# Designing a minibinder for a Mycobacterium DUF559 domain-containing protein

Target sequence: MPGLRIHSDRLEEDEFTLIDGVPVTTPARTAVDLGCWHPINDAVAVIDDLLRATDAKVAEFQILAERYPGRRGIQSARNAIDLADAGAQSPKETWVRLLLIRAGLPRPQTQIPVSDEFGGSTYYLDMGWENFKVAAEYDGEQHRRDRWQYTWDIRRRETLERLGWMVIRVVVGDRPADIVSRVRAALALRQSH

Starting binder: RRVRITARVDGDRVTLTLYDDDETTEVTANLQYDEQRGTYIAFAYLQDSDGTLYSVFVEARRR

Modelled complex:
Amino acid sequence: MPGLRIHSDRLEEDEFTLIDGVPVTTPARTAVDLGCWHPINDAVAVIDDLLRATDAKVAEFQILAERYPGRRGIQSARNAIDLADAGAQSPKETWVRLLLIRAGLPRPQTQIPVSDEFGGSTYYLDMGWENFKVAAEYDGEQHRRDRWQYTWDIRRRETLERLGWMVIRVVVGDRPADIVSRVRAALALRQSH
Amino acid sequence: RRVRITARVDGDRVTLTLYDDDETTEVTANLQYDEQRGTYIAFAYLQDSDGTLYSVFVEARRR
């Protein structure tokens, strides 16, 4: 067919298993394939999900990618694997993380634990920089909260503020440039001291 | 022995067919636009009669 190209390759025996007669690729083969096939942002999001959903480690994905140094798309796959982070809990968190990295900010740590000093809860921040106490969080739900969720959110915010955290909340519809500007400004305030 | 894999586009879907002796296996996948490549892409896994798995990547250019 004009304008249509097909590329295929045979999987090695250690790159898939059979479950009830159905082939299932290993996490490492899945990560390399998706990294080669998908646009980079989508690839990173799926690889983050693989890391979260399985016991696989990024190093296993990197090693398998080395098996295919000339494969079409392999450099994009290596890049996606290098950007991956098991701490991302959703594609939106991945998207925010990649936005910040792409803007030239230091790579943030994901799922930062913050303990209430009075023995209460441990809170986990989506992403941020612990040494500056600056975080960015995606807030995907802004409607209809029950009383317990609303109260919990207030206490969480108060605790983080008391402990010195600056938390940049990202909501649907925020412009990428505005998100970056708010985070960069927060970091600049902390670096000035 | 070699398998043969072909692709047929129908709208925003592609049907991938693996020919293995007198047997065939088909899978349908959605084409999606890849801005980095500037082309439409699709991918799937196909298995031959011996249990060997193939990864298949399709790239389509509009003309």
């Amino acid at each position: 067919m004009p304008g249509l190209r097909i590329h295929s390759d045979r999987l090695e025996e250690d790159e898939f298993t059979l479950i009830d007669g159905v082939p299932v690729t290993t996490p490492a083969r899945t990560a390399v394939d998706l990294g080669c096939w998908h646009p980079i942002n989508d690839a990173v999001a799926v690889i983050d999900d693989l890391l979260r959903a399985t016991d696989a480690k990024v190093a296993e994905f990197q090693i398998l990618a080395e098996r295919y140094p000339g494969r079409r798309g392999i450099q994009s796959a290596r890049n996606a694997i290098d950007l991956a982070d098991a701490g991302a809990q959703s594609p939106k968190e991945t998207w925010v993380r990649l936005l910040l990295i792409r803007a030239g900010l230091p790579r943030p740590q994901t799922q930062i634990p913050v303990s209430d000093e009075f023995g209460g809860s441990t809170y986990y921040l989506d992403m941020g920089w612990e040494n500056f106490k600056v975080a960015a969080e995606y807030d995907g739900e802004q409607h209809r909260r029950d009383r317990w969720q609303y109260t919990w959110d207030i206490r969480r915010r108060e605790t983080l503020e008391r402990l010195g955290w600056m938390v940049i909340r990202v909501v649907v519809g925020d412009r990428p440039a505005d998100i970056v500007s708010r985070v960069r400004a927060a970091l600049a305030l902390r670096q000035s001291h | 022995r070699r398998v043969r894999i072909t692709a047929r586009v129908d709208g925003d879907r592609v049907t991938l067919t693996l020919y293995d002796d007198d047997e065939t296996t088909e899978v349908t996948a959605n084409l999606q636009y890849d801005e980095q490549r500037g082309t439409y892409i699709a991918f799937a896994y196909l298995q031959d009669s011996d249990g060997t798995l193939y990864s298949v990547f399709v790239e389509a250019r509009r003309r």

The structures and binding effects described here may be plausible, but all are computed and none is measured.

## A7M, D34L, R37Q and V58A

How does a candidate fare with replacements in the binder's strands 1, 4 and 6 and a loop?

Result: It ranks far worse than the starting design, with no reliable pose. Originally, binder Arg37 hydrogen-bonds to the backbone of target Cys36 and Trp37, while Ala7, Asp34 and Val58 rest against target Ile6, Pro39 and Leu4. Any of these changes could be responsible.

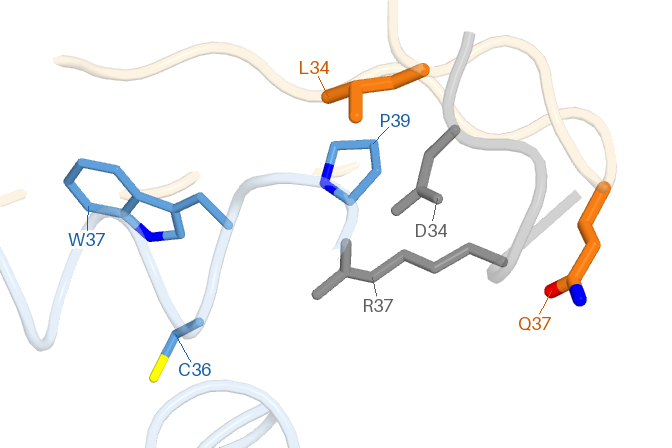
D34L and R37Q overlaid on the earlier pose near target Cys36, Trp37 and Pro39, with old side chains gray, new ones orange and target residues blue. Only one of the repeated predictions is pictured each time, with dashes for its possible hydrogen bonds; the description keeps to bonds found in a majority of the models.

## A7I and F43I

What if isoleucine enters strands 1 and 5?

Result: The candidate is far inferior by the score, and its placement is uncertain. Branched isoleucine may poorly mimic the binder's flat Phe43 ring against target Leu34, Trp37 and His38, or crowd target Ile6 from position 7.

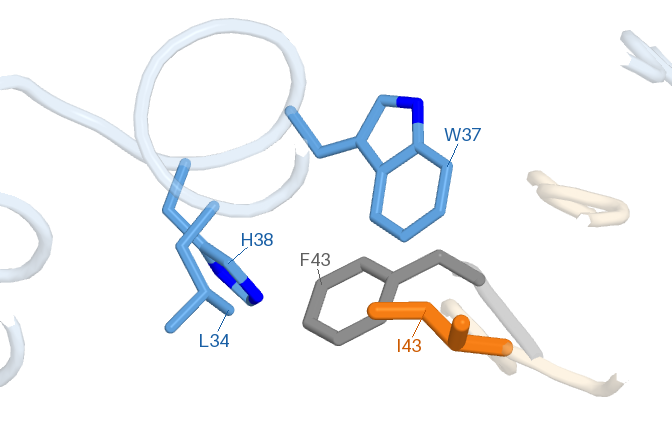
F43I beside target Leu34, Trp37 and His38.

## I5D and R37L

What follows from aspartate in strand 1 and leucine in the loop?

Result: The design ranks far worse. The binder shifts, and its Leu37 lies against target His38, Asp42 and Val46, unable to offer arginine's side-chain hydrogen bonds. Binder Tyr45 also loses its bond to target Asp33. Position 5 goes from marginal contact to nothing lasting.

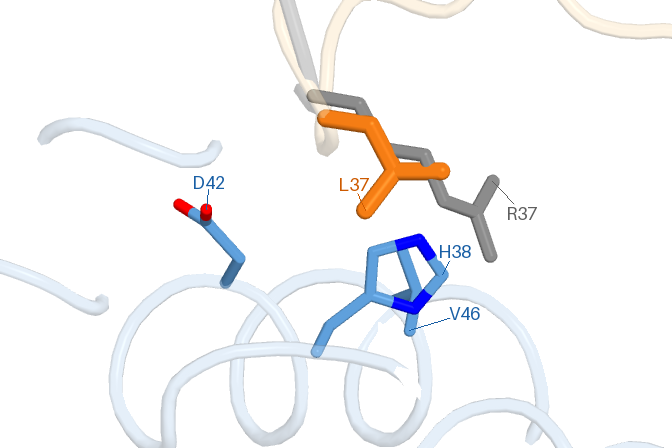
R37L near target His38, Asp42 and Val46, with the old binder overlaid on the new pose.

## Q32N, R37A, G51L and S55V

How do these strand 4, loop and strand 6 replacements fare?

Result: They rank far worse, leaving no trustworthy pose. The replaced side chains supply hydrogen bonds in the starting design: binder Gln32 to target His38, Arg37 to the target backbone, and Ser55 to target Asp9 and Arg29. Losing them together may be too much.

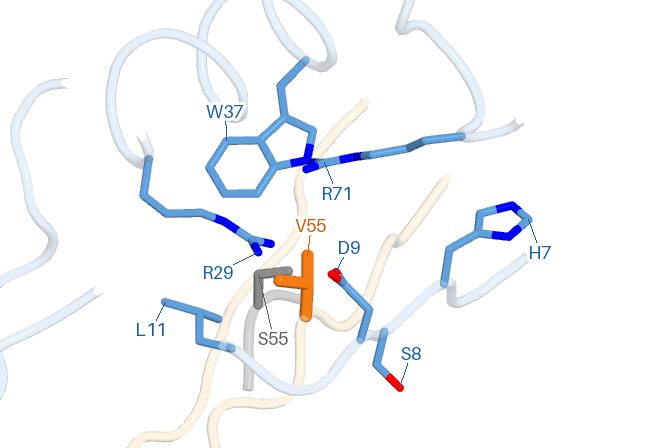
S55V overlaid on the earlier pose near target Asp9, Arg29 and Trp37.

## S55Q and E59D

What if one strand 6 side chain grows and another shrinks?

Result: This candidate is far inferior by the score. Binder Gln55 trades a side-chain bond to target Asp9 for one to Asp33, and Asp59 gains a salt bridge with target Arg5. However, binder Tyr45 stops packing against target Asp33, and Val58 against Leu4. The new polar contacts may come at the expense of fit.

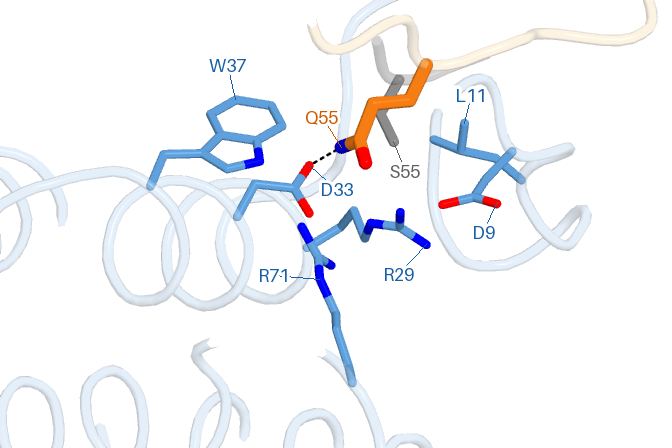
S55Q among target Asp9, Arg29, Asp33 and Trp37.

## R1S and F43Y

What about serine at the N-terminus and tyrosine in strand 5?

Result: The candidate ranks better and becomes the current lead, carrying both replacements forward. Binder Tyr43 keeps the ring's contacts with target Leu34, Trp37 and His38 and adds a hydrogen bond to His38. Binder Gln32 loses its bond to that histidine, and Ser55 its side-chain bond to target Asp9. Position 1 has no lasting contact either way. The added hydroxyl may help, but it is not tested alone.

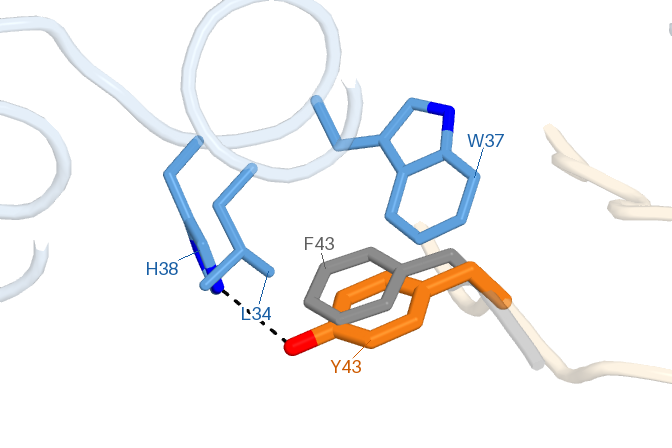
F43Y beside target Leu34, Trp37 and His38.

## Y45G, V58L, A60V and R61L

How does glycine in strand 5 fare with larger aliphatic residues near the C-terminus?

Result: The design ranks far worse than the current lead and has no dependable pose. Glycine removes the binder's Tyr45 ring, which covers target Leu11, Thr25, Asp33 and Trp37. That is a plausible cost, though the other replacements, near target Gly3 to Arg5, may contribute.

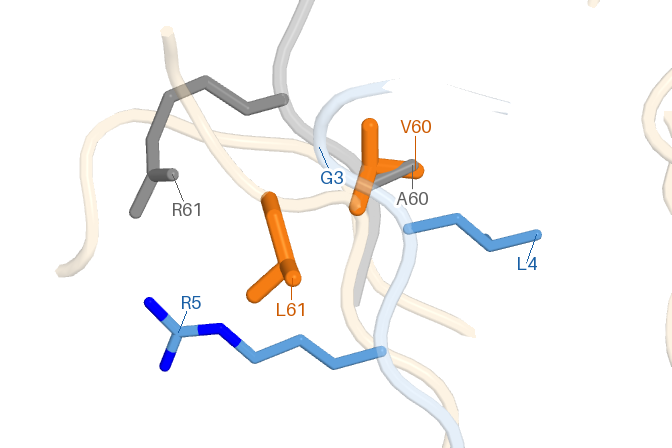
R61L and A60V overlaid on the earlier pose near target Gly3, Leu4 and Arg5.

## Y43I and V56N

What comes of isoleucine in strand 5 and asparagine in strand 6?

Result: The pair is far inferior by the score. Binder Ile43 keeps contact with target Trp37 but loses Leu34 and His38. Binder Asn56 gains a hydrogen bond to target Ser8, where valine only grazes the surface, but this apparently cannot compensate.

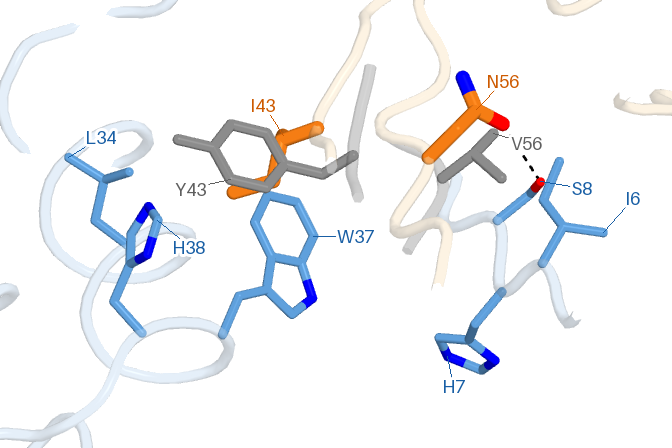
Y43I and V56N with target Ser8, Leu34, Trp37 and His38.

## V9M and R61I

How do methionine in strand 1 and isoleucine in the C-terminal loop compare?

Result: They rank about the same, so the current lead stays. Binder Met9 meets target Leu4 as valine does. Binder Ile61 keeps the backbone bond to target Gly3 and adds packing against Gly3, Leu4 and Arg5, without evident benefit.

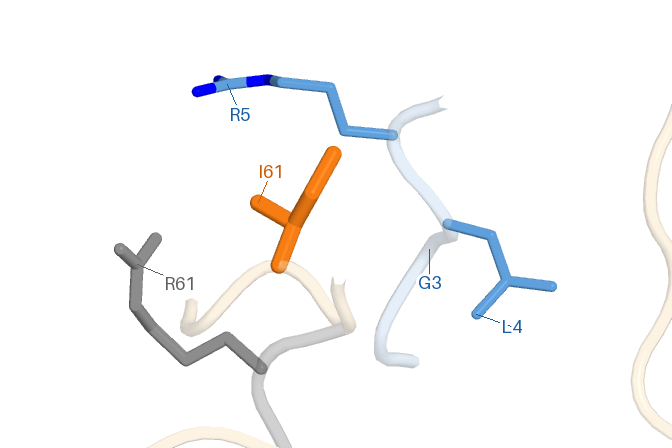
R61I beside target Gly3, Leu4 and Arg5.

## Y43M and L53Y

What if strand 5 gives up a ring and strand 6 acquires one?

Result: The candidate ranks far worse. Binder Tyr53 preserves leucine's contacts with target Leu11, Phe16 and Pro23, while Met43 retains only target Trp37. As with Ile43, this suggests that spanning that patch takes a ring, although a cost from Tyr53 remains possible.

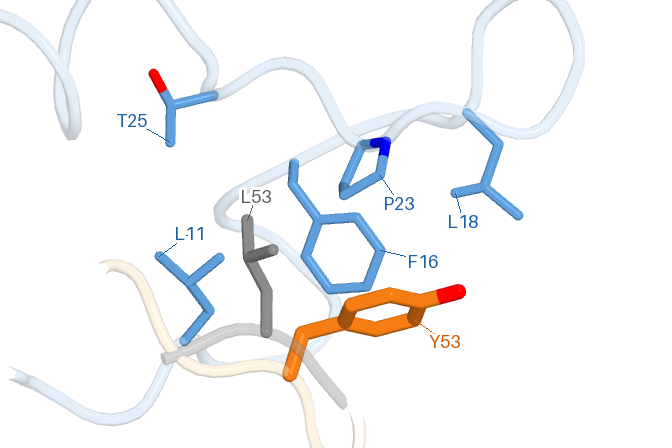
L53Y among target Leu11, Phe16 and Pro23.

## R37L, G51D, Y54N and V56Q

How does a loop leucine fare with polar replacements in strand 6?

Result: It is far inferior by the score, with no convincing pose. The binder gives up both the Arg37 side chain that bonds to the target backbone and the Tyr54 ring that lies against target Arg10. Their effects cannot be separated from the other changes.

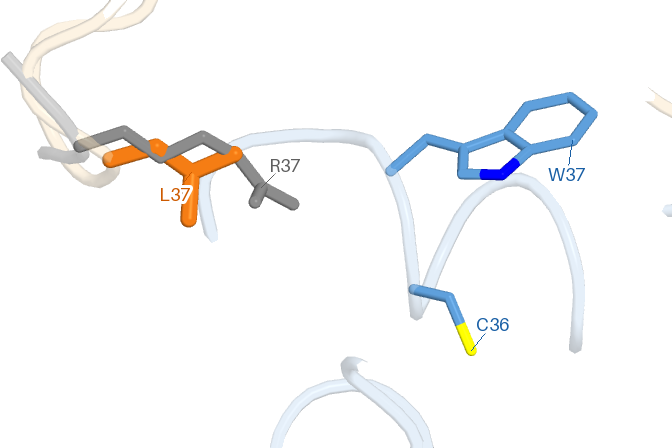
R37L overlaid on the earlier pose near target Cys36 and Trp37.

## Q36I, R37I, V58D and R61Q

What about paired loop isoleucines and polar replacements near the C-terminus?

Result: These rank far worse, and the binder's position is unresolved. Isoleucines replace binder Gln36, which touches target Pro39, and the hydrogen-bonding Arg37. Binder Asp58 could also put a charge near hydrophobic target Leu4.

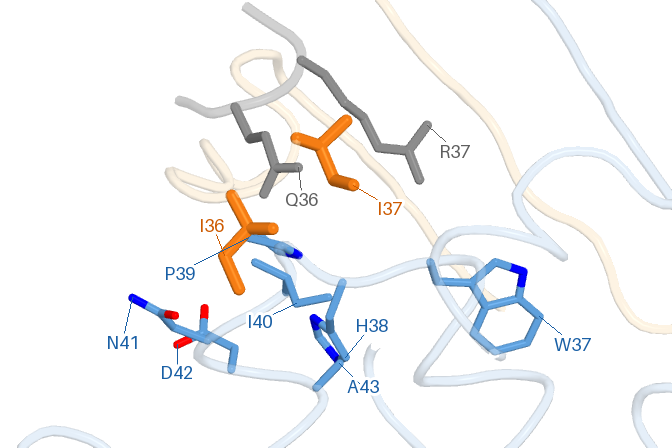
Q36I and R37I overlaid on the earlier pose near target Trp37, His38 and Pro39.

## D34A and F57Y

What if strand 4 loses a carboxylate and strand 6 gains a hydroxyl?

Result: The candidate is about level by the score and is not carried forward. Binder Ala34 still touches target Pro39, and Tyr57 adds a hydrogen bond to the backbone of target Trp37 while still packing against it. Binder Arg37 swaps its bond to target Cys36 for one to the His38 backbone, and Glu59 loses a salt bridge with target Arg72. Gains and losses may cancel.

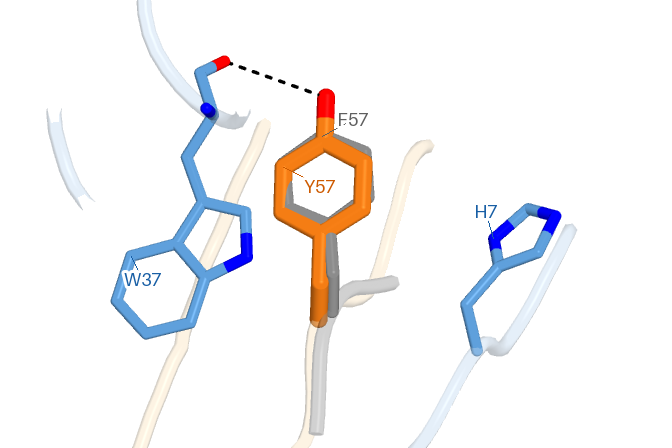
F57Y beside target His7 and Trp37.

## A7R, R37E, L53F and Y54R

How do charge changes in strand 1, the loop and strand 6 fare alongside a new phenylalanine?

Result: The design ranks far worse, without a credible pose. Binder Glu37 cannot donate arginine's hydrogen bonds, and Arg54 could repel target Arg10. Bulkier residues at binder positions 7 and 53 might also crowd target Ile6 and Phe16.

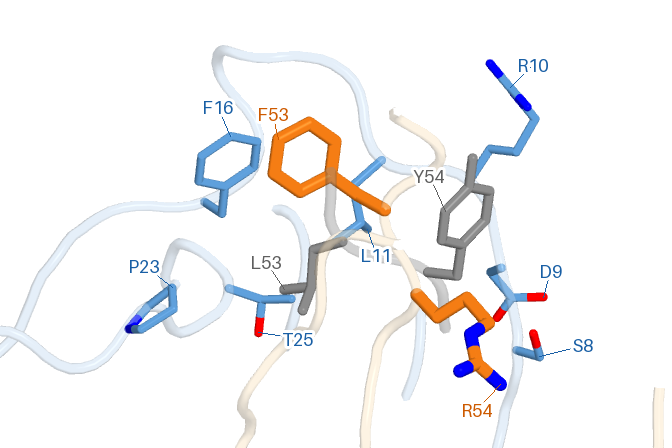
L53F and Y54R near target Arg10, Leu11, Phe16 and Pro23.

## V9I and Y45L

What follows from aliphatic replacements in strands 1 and 5?

Result: The candidate is inferior by the score. Binder Leu45 keeps target Leu11 and Thr25 but loses Trp37 and Asp33, although Tyr43 takes over hydrogen bonding to Asp33. Binder Ile9 only brushes target Leu4. Reduced packing at either site could explain the decline.

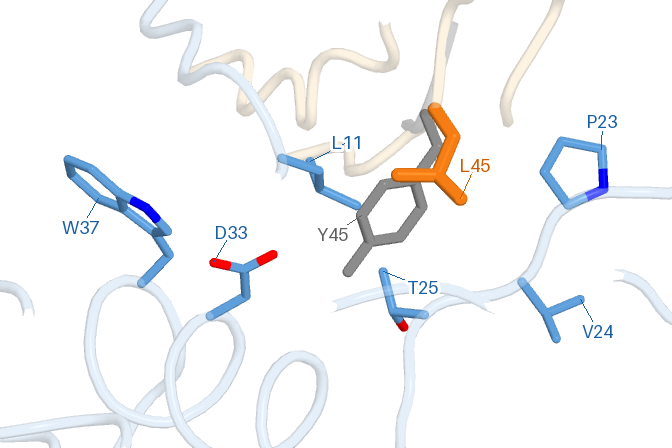
Y45L among target Leu11, Thr25, Asp33 and Trp37.

## Q36E, S55A, A60Y and R61D

How do acidic loop residues fare with alanine and tyrosine in strand 6?

Result: The candidate ranks better and becomes the current lead. Binder Tyr60 packs against target Gly3 and Leu4, which alanine hardly reaches. Ala55 gives up a bond to target Arg29 but keeps its backbone bond to Asp9 and contact with Trp37. Binder Glu36 and Asp61 preserve contacts with target Pro39 and Gly3, and Arg37 no longer sits near the like charge of target Arg72. No single replacement can be credited.

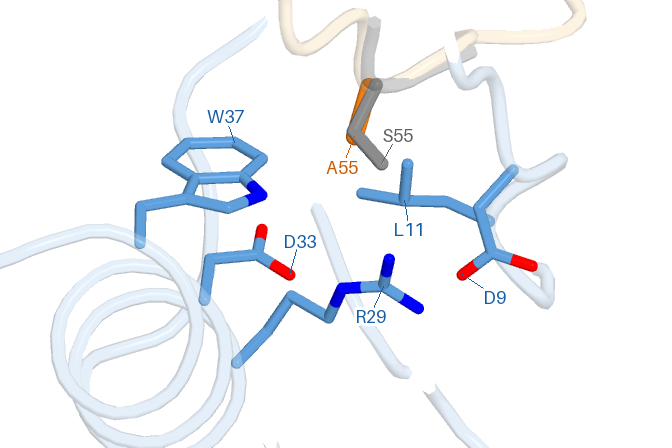
S55A among target Asp9, Arg29 and Trp37.

## What does this target want from a binder?

The best design carries R1S, Q36E, F43Y, S55A, A60Y and R61D. It ranks far better than the start, with a confidently predicted interface.

Final binder: SRVRITARVDGDRVTLTLYDDDETTEVTANLQYDEERGTYIAYAYLQDSDGTLYAVFVEYDRR

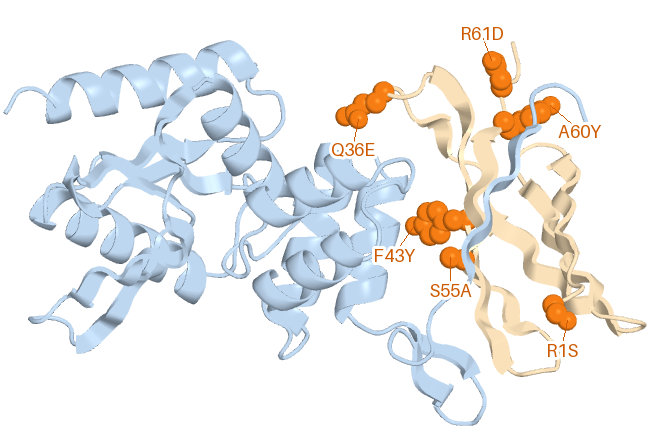
The final complex, with the target pale blue, the binder pale orange and changed side chains as orange spheres.

The predictions favor a binder that pairs with the target's N-terminal strand. Binder positions 53, 55, 57, 59 and 61 make backbone hydrogen bonds to target Leu11, Asp9, His7, Arg5 and Gly3. Along that stretch, the best design uses Leu53 against target Leu11, Phe16 and Pro23, Tyr54 against Arg10, Phe57 against Trp37, and Tyr60 against Gly3 and Leu4. Position 55 appears to prefer small alanine or serine, since candidates with valine or glutamine rank far worse.

Around target Trp37, the predictions favor tyrosines at binder positions 43 and 45, combining broad packing with hydrogen bonds to target His38 and Asp33. They also favor keeping binder Arg37, which bonds to the target backbone. Every candidate replacing it ranks far worse, though always with other changes.

The changes to avoid appear to be removing those rings, removing Arg37 and enlarging position 55. Binder positions 9, 34 and 61 look more tolerant, and an extra contact does not by itself ensure better predicted binding.